Redesigning a nanobody against a Phage-Barnase-EndoU-ColicinE5/D-RelE like nuclease 3 domain-containing protein

The target, from Eubacteriales: MKYIDYVPDIIESPDYVGINPNEDGTESVELIKRYRDNILVGIKLDEENGYLYVSTMHDIQEGKINRRLHSGRIKEFSVDTKENK

The starting nanobody, numbered sequentially along its chain: QVQLVESGGGLVQAGGSLRLSCAASGSILIILTMGWYRQAPGKERELVAAINIVDRTEYADSVKGRFTISRDNAKNTVYLQMNSLKPEDTAVYYCNFRLILRTGSTLSFRAYWGKGTPVTVSS

Predicted structure:
Amino acid sequence: MKYIDYVPDIIESPDYVGINPNEDGTESVELIKRYRDNILVGIKLDEENGYLYVSTMHDIQEGKINRRLHSGRIKEFSVDTKENK
Amino acid sequence: QVQLVESGGGLVQAGGSLRLSCAASGSILIILTMGWYRQAPGKERELVAAINIVDRTEYADSVKGRFTISRDNAKNTVYLQMNSLKPEDTAVYYCNFRLILRTGSTLSFRAYWGKGTPVTVSS
Repeated sequence: MKYIDYVPDIIESPDYVGINPNEDGTESVELIKRYRDNILVGIKLDEENGYLYVSTMHDIQEGKINRRLHSGRIKEFSVDTKENK
Repeated sequence: QVQLVESGGGLVQAGGSLRLSCAASGSILIILTMGWYRQAPGKERELVAAINIVDRTEYADSVKGRFTISRDNAKNTVYLQMNSLKPEDTAVYYCNFRLILRTGSTLSFRAYWGKGTPVTVSS
């Protein structure tokens, strides 16, 4: 199964999320979900046109997830809060 | 589809406090950023405070140490605690949410603004 088949699931129920500035002043969203591999989806936001697009997608090692949690770059995302919305 | 409801504004004497609230309702997948902006007569709208999904905060220099932004994720609500108010804080305060929601069969990024809540600080 290709990573792209996981994108809807990752966006709708990520395990970890982060938001970071890009060099051009825009922002990127990082969404990470644990499967057998940990998959990261990077999303860029087009504020002028109101849409988003996937800018990167790759696996991410557990050590890197832990380092980013410690630094505050990402945070654990609660799945339960969005099921009621 | 998303609605923002602000409360907590009003008239207060200098040195006083107010707490603003803004709650979002509707079908929301992810709230990325919640924030407060203000606009005084004859001035441009300016950022007052913002908090993002990883709880990183940003404050305008003019309010640091006096205002505190916080959020309640279970209620999709952002708060602004305004202490030691000054006449210069007089403005209409607007909440702003940046979020991801489902639009038909696709996902969309949207920014929503509240209608504004007036705050008047008398000397």

All structures and binding outcomes here were computed rather than measured.

The first round made the nanobody swaps I53T/F109W. Ile53 in CDR2 rested on target Val17, Ile19 and Phe77, while Phe109 in CDR3 lay against target Leu45 and Glu47 and shared a backbone hydrogen bond with Gly50. The variant came out far behind the starting baseline in the prediction. It could not be placed reliably, perhaps because threonine was too polar for its patch or tryptophan too bulky.

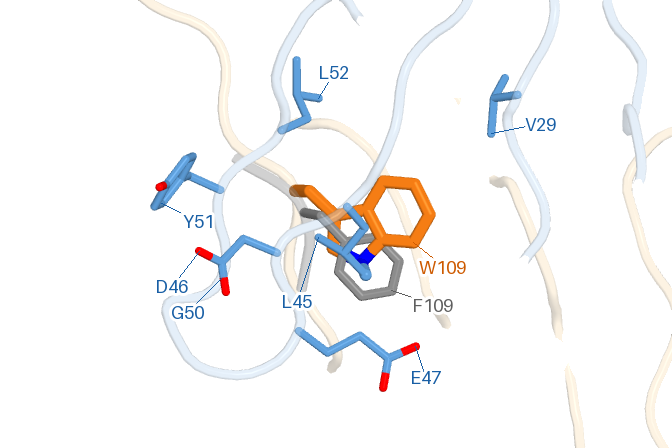
F109W near target Leu45, Glu47 and Gly50, with the old side chain gray, the new one orange and target residues blue. Only one of the repeated predictions is pictured each time, with dashes for its possible hydrogen bonds; the discussion ignores those that don't recur across predictions.

Next came G26R/I100F. Gly26 in CDR1 had no lasting target contact, and Ile100 in CDR3 touched target Leu52. Predicted affinity decreased sharply, and no dependable complex emerged. Losing glycine's flexibility or forcing in an aromatic ring could each have been responsible.

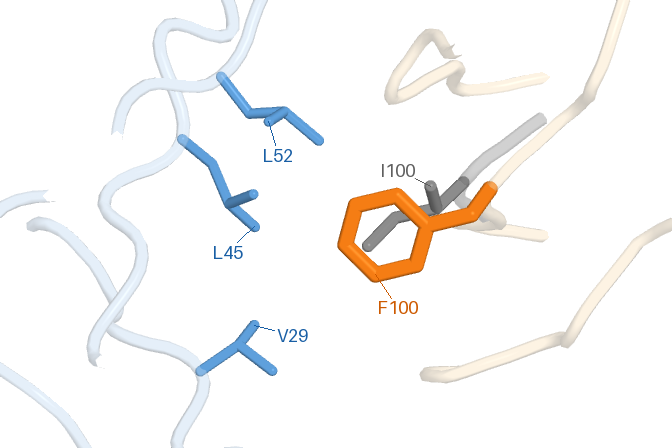
I100F overlaid on the earlier pose, near target Val29, Leu45 and Leu52.

F109R, on its own, replaced the ring beside target Leu45 and Glu47. This design was predicted to bind worse, and its position on the target was uncertain. Although arginine might have paired with Glu47, the site apparently preferred a nonpolar ring.

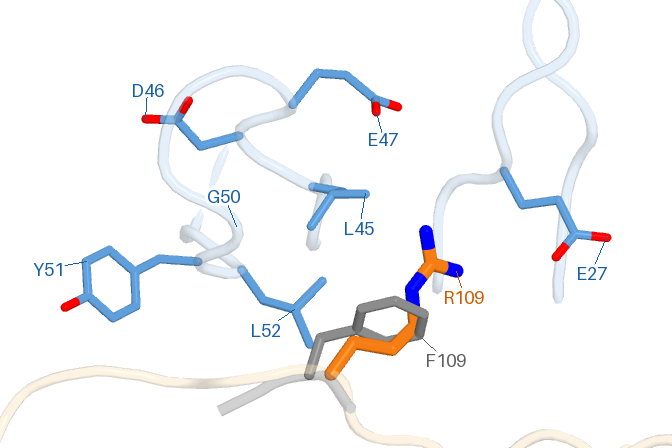
F109R near target Glu27, Leu45 and Glu47.

Round four combined D55A/R102D/S108A. Asp55 in CDR2 formed a salt bridge with target Lys75. In CDR3, Arg102 formed one with target Glu12, and Ser108 grazed target Gly50 and Leu52. The trio fell far behind in the prediction, with no trustworthy pose. It removed the charge pairings and put an acid where it could repel Glu12, a plausible combined cause.

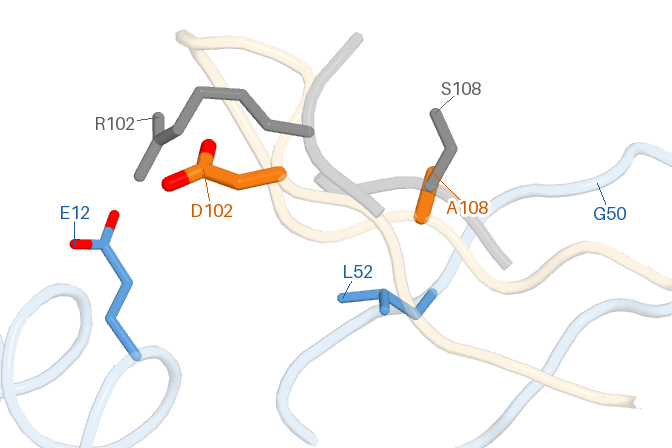
R102D/S108A overlaid on the earlier pose, near target Glu12, Gly50 and Leu52.

R102Y/S108R revisited the arginine paired with target Glu12 and the lightly engaged serine. Predicted affinity increased, and this became the baseline. Tyr102 lay against Glu12 and hydrogen-bonded to it, Arg108 reached target Tyr51, and binder Leu32 gained contact with target Ile19. Arginine's long side chain can lie along an aromatic ring, which may have helped, though neither swap was tested alone.

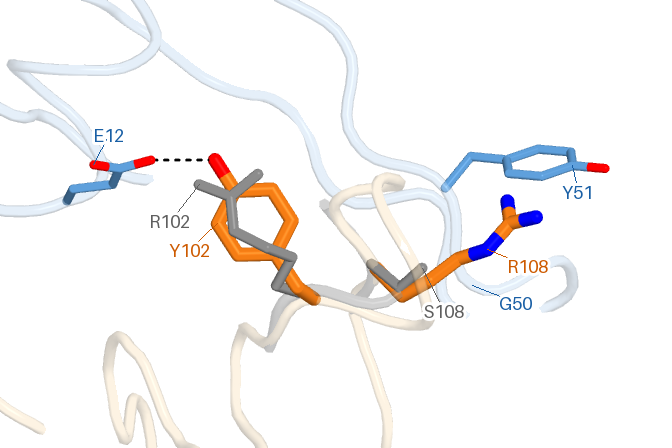
R102Y/S108R near target Glu12, Gly50 and Tyr51.

V54I enlarged a CDR2 residue that touched target Ile74 and Lys75. The variant was predicted to bind worse than the baseline. Ile54 kept Lys75 but traded Ile74 for Ile19, which binder Leu32 no longer reached. The extra carbon seemed to rearrange the packing without improving it.

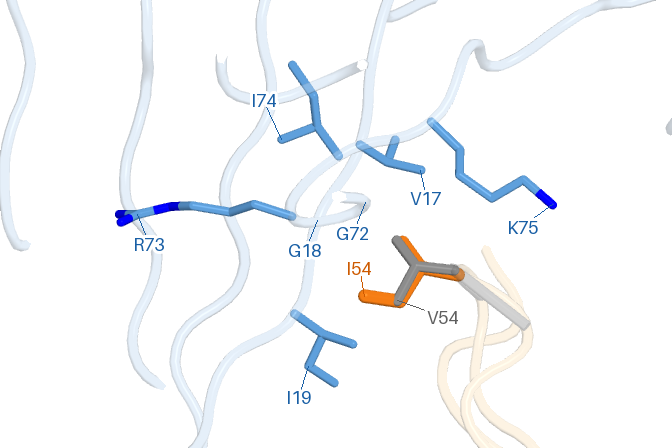
V54I near target Ile19, Ile74 and Lys75.

In round seven, L107H changed a CDR3 leucine resting on target Ile11. It came out ahead in the prediction and was kept. His107 retained Ile11, added target Pro8 and Glu12, and hydrogen-bonded to Glu12, while binder Tyr102 lost its hold on that glutamate. Histidine probably suited this helical stretch because its ring can cover nonpolar surface while donating a hydrogen bond to an acid.

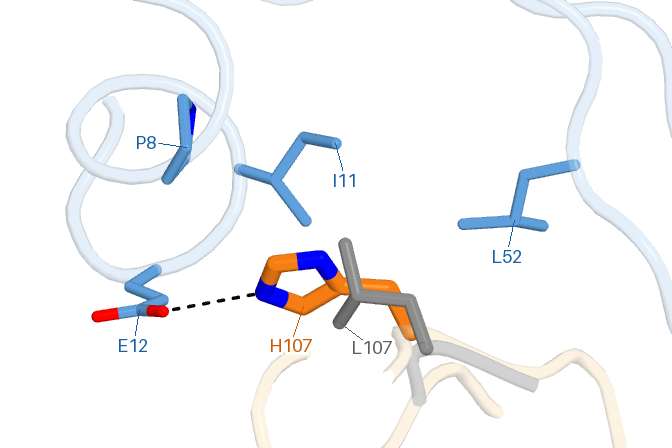
L107H near target Pro8, Ile11 and Glu12.

I53V/Y102R followed. Ile53 still sat on target Val17, Ile19 and Phe77, whereas Tyr102 now only brushed target Glu12. The pair was predicted to bind better and became the baseline. Val53 held Val17 and Ile19 but let go of Phe77, and Arg102 restored the salt bridge to Glu12. Either the charge pair or the smaller hydrophobic side chain might have supplied the gain.

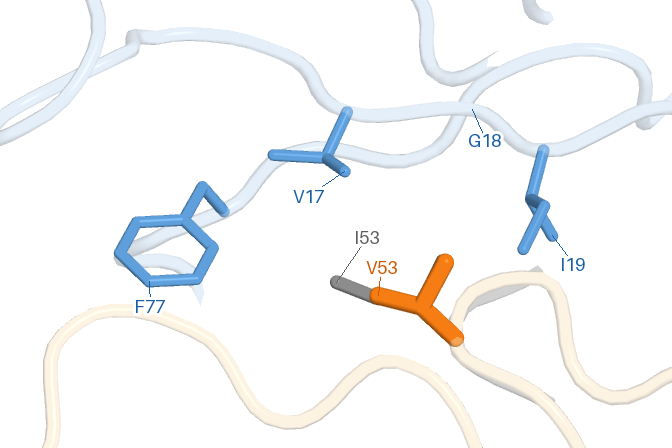
I53V near target Val17, Ile19 and Phe77.

Round nine tried L32D/D55E. Leu32 in CDR1 nestled against target Val29 and Leu45, and Asp55 lay along target Lys75 in a salt bridge. Predicted affinity dropped steeply, with no reliable placement. Glutamate preserved the charge at 55, so an acid facing a hydrophobic patch at 32 was the likelier cause, though it was not isolated.

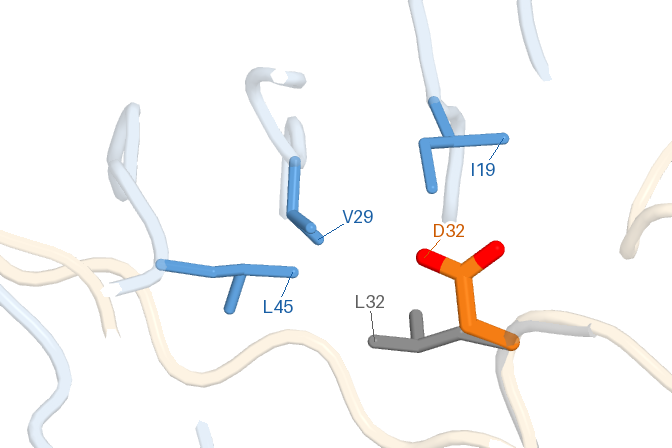
L32D overlaid on the earlier pose, near target Ile19, Val29 and Leu45.

I30M altered a CDR1 residue that touched target Pro14 and Phe77 in the baseline. The prediction put it far behind. Met30 kept Phe77 and exchanged Pro14 for Val17 and Leu31, and binder Arg108 gained a hydrogen bond to the backbone of target Asn49. However, binder Arg56 lost a hydrogen bond to target Asn20, Asp55 lost its close packing with target Lys75, and His107 left target Pro8. The longer, unbranched side chain may have shifted the whole nanobody.

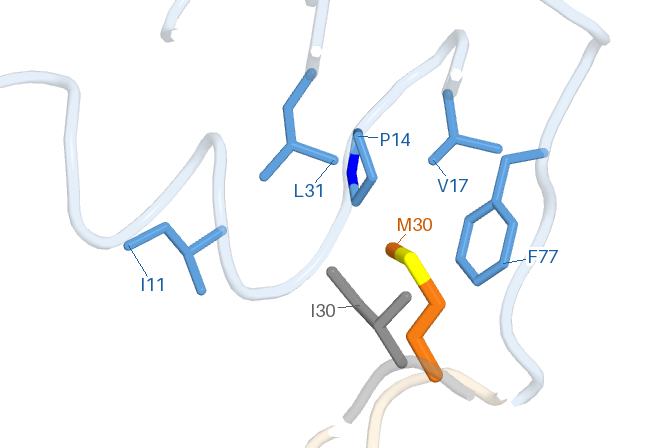
I30M near target Pro14, Val17, Leu31 and Phe77.

T33S/R102N/T103V came next. Neither Thr33 in CDR1 nor Thr103 in CDR3 steadily touched the target, while Arg102 was paired with target Glu12. This variant was predicted to bind better, and all three swaps were carried forward. Ser33 and Val103 made no stable contact either, and Asn102 only skimmed Glu12. The contacts did not explain the gain, but the salt bridge was evidently dispensable in this setting.

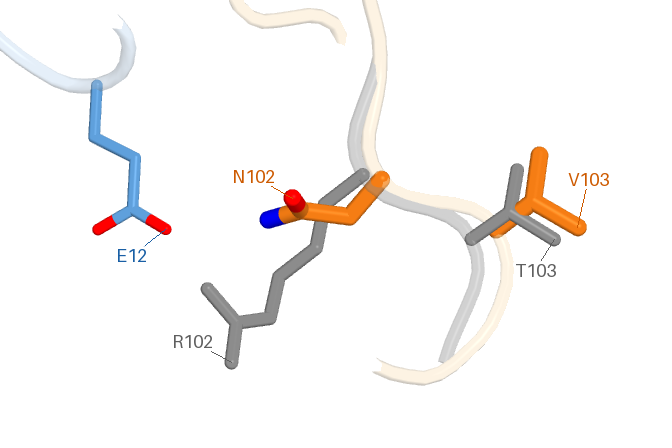
R102N/T103V near target Glu12.

Round twelve applied H107D/R108G. His107 covered target Pro8, Ile11 and Glu12, hydrogen-bonding to the last, and Arg108 leaned on target Tyr51. A large decrease in predicted affinity followed. Asp107 merely grazed target Gly50, as did Gly108, which also brushed Leu52. Binder Val103 took up Pro8 and Ile11, and Arg56 hydrogen-bonded to the backbone of target Gly72, without making up the loss. Repulsion from Glu12 and a looser loop may both have contributed.

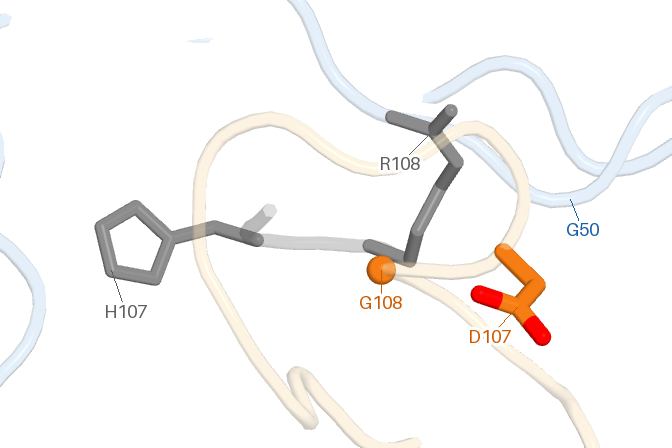
H107D/R108G near target Gly50, with the old binder overlaid on the new pose.

L32W put a large ring in place of the leucine against target Val29 and Leu45. It was predicted to bind far worse, and the complex could not be modeled with confidence. Since tryptophan is also hydrophobic, the likely problem was lack of room.

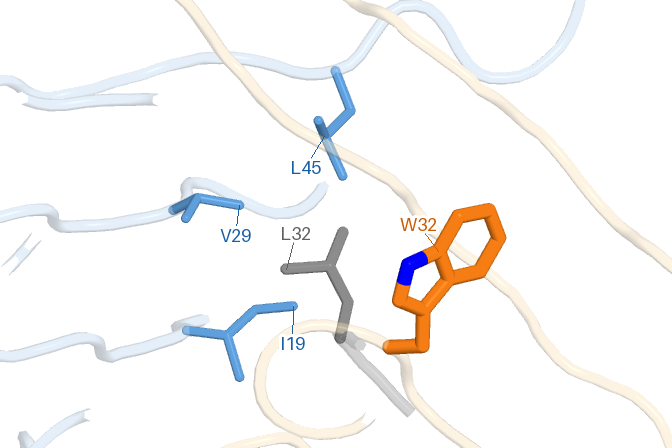
L32W overlaid on the earlier pose, near target Ile19, Val29 and Leu45.

V54I was then tried on the newer baseline, where Val54 still touched target Ile74 and Lys75. Predicted affinity was essentially unchanged, and valine stayed. Ile54 kept those partners this time and added target Ile19 and Arg73. The same swap thus fared differently in different surroundings, and touching more residues brought no advantage.

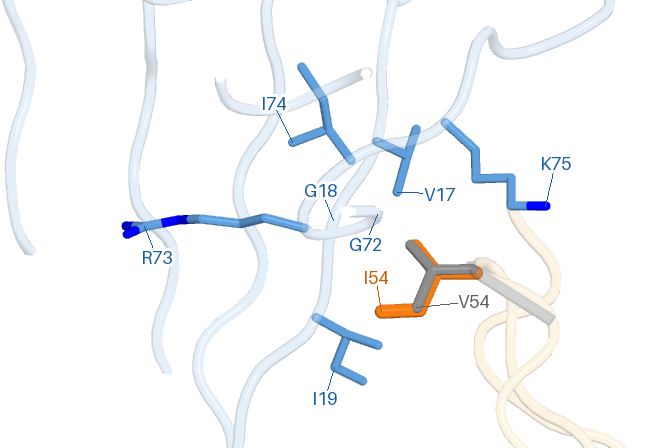
V54I near target Ile19, Arg73, Ile74 and Lys75.

Round fifteen combined I28V/V53D/H107N. Ile28 in CDR1 was in faint contact with target Lys82, Val53 rested on target Val17 and Ile19, and His107 spanned target Pro8, Ile11 and Glu12. The design came out far behind in the prediction and had no convincing pose. Burying an acid at 53 or losing the ring at 107 seemed more likely to matter than trimming 28.

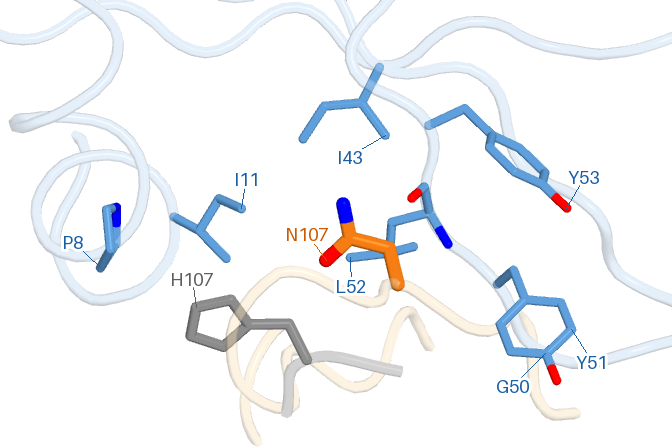
H107N overlaid on the earlier pose, near target Pro8, Ile11 and Leu52.

D55L/F109Y changed the aspartate paired with target Lys75 and the phenylalanine against target Leu45, Glu47 and Gly50. Predicted affinity decreased greatly. Leu55 still touched Lys75 but could not form a salt bridge, whereas Tyr109 kept the same partners and the backbone hydrogen bond to Gly50. The missing charge pair was the visible loss, although the added hydroxyl could also have carried a cost.

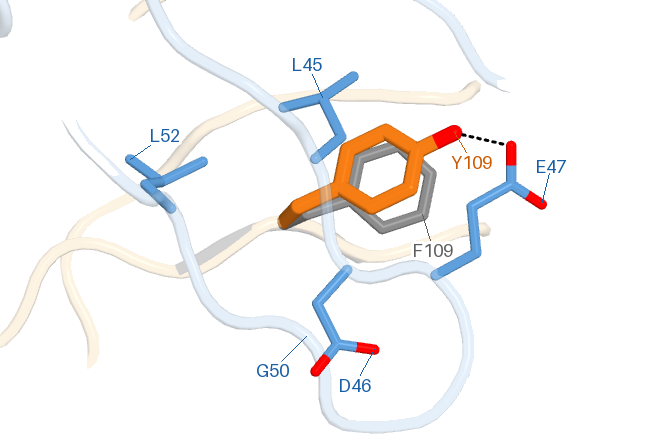
F109Y near target Leu45, Glu47 and Gly50.

The best design was therefore the baseline from round eleven. It carried T33S/I53V/R102N/T103V/L107H/S108R, had a confidently modeled interface, and was predicted to bind far better than the start.

Its sequence: QVQLVESGGGLVQAGGSLRLSCAASGSILIILSMGWYRQAPGKERELVAAINVVDRTEYADSVKGRFTISRDNAKNTVYLQMNSLKPEDTAVYYCNFRLILNVGSTHRFRAYWGKGTPVTVSS

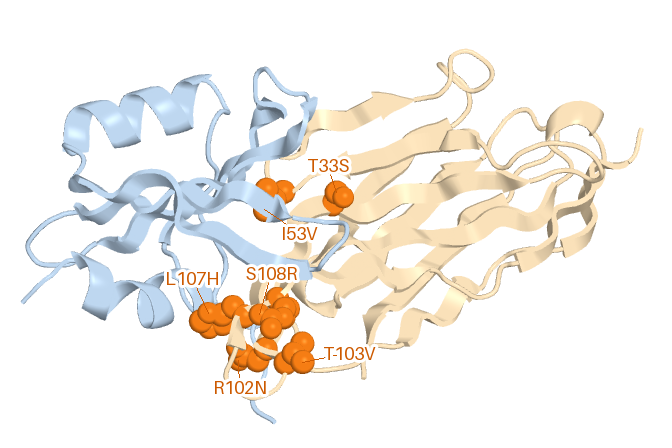
The whole final complex, with the target pale blue, the binder pale orange and the side chains that differ from the start as orange spheres.

For this target, the predictions favor modestly sized hydrophobic side chains on its strands and neighboring loops. On the binder, that means Ile30 against target Leu31 and Phe77, Leu32 against Val29 and Leu45, Val53 against Val17 and Ile19, Val54 against Ile74 and Lys75, and Ile100 against Leu52. Phenylalanine was preferred at binder position 109, beside target Leu45, Glu47 and Gly50.

Around that core, they favor a binder histidine at 107 for the target helix at Pro8, Ile11 and Glu12, and support keeping Arg108 against target Tyr51 and Asp55 paired with target Lys75. Position 102 did not need a positive charge. Binder Leu29 on target Glu12 and Lys82, Asn52 on Ile19, and Arg98 bridging to Glu27 and Glu47 also formed part of the interface but were never varied.

The predictions argue most directly against tryptophan at 32, methionine at 30 and arginine at 109, and offer no reason to enlarge 54. On the weaker evidence of combined swaps, they also discourage acids facing the hydrophobic patches or target Glu12, a larger ring at 100 or 109, and removing the charge at 55.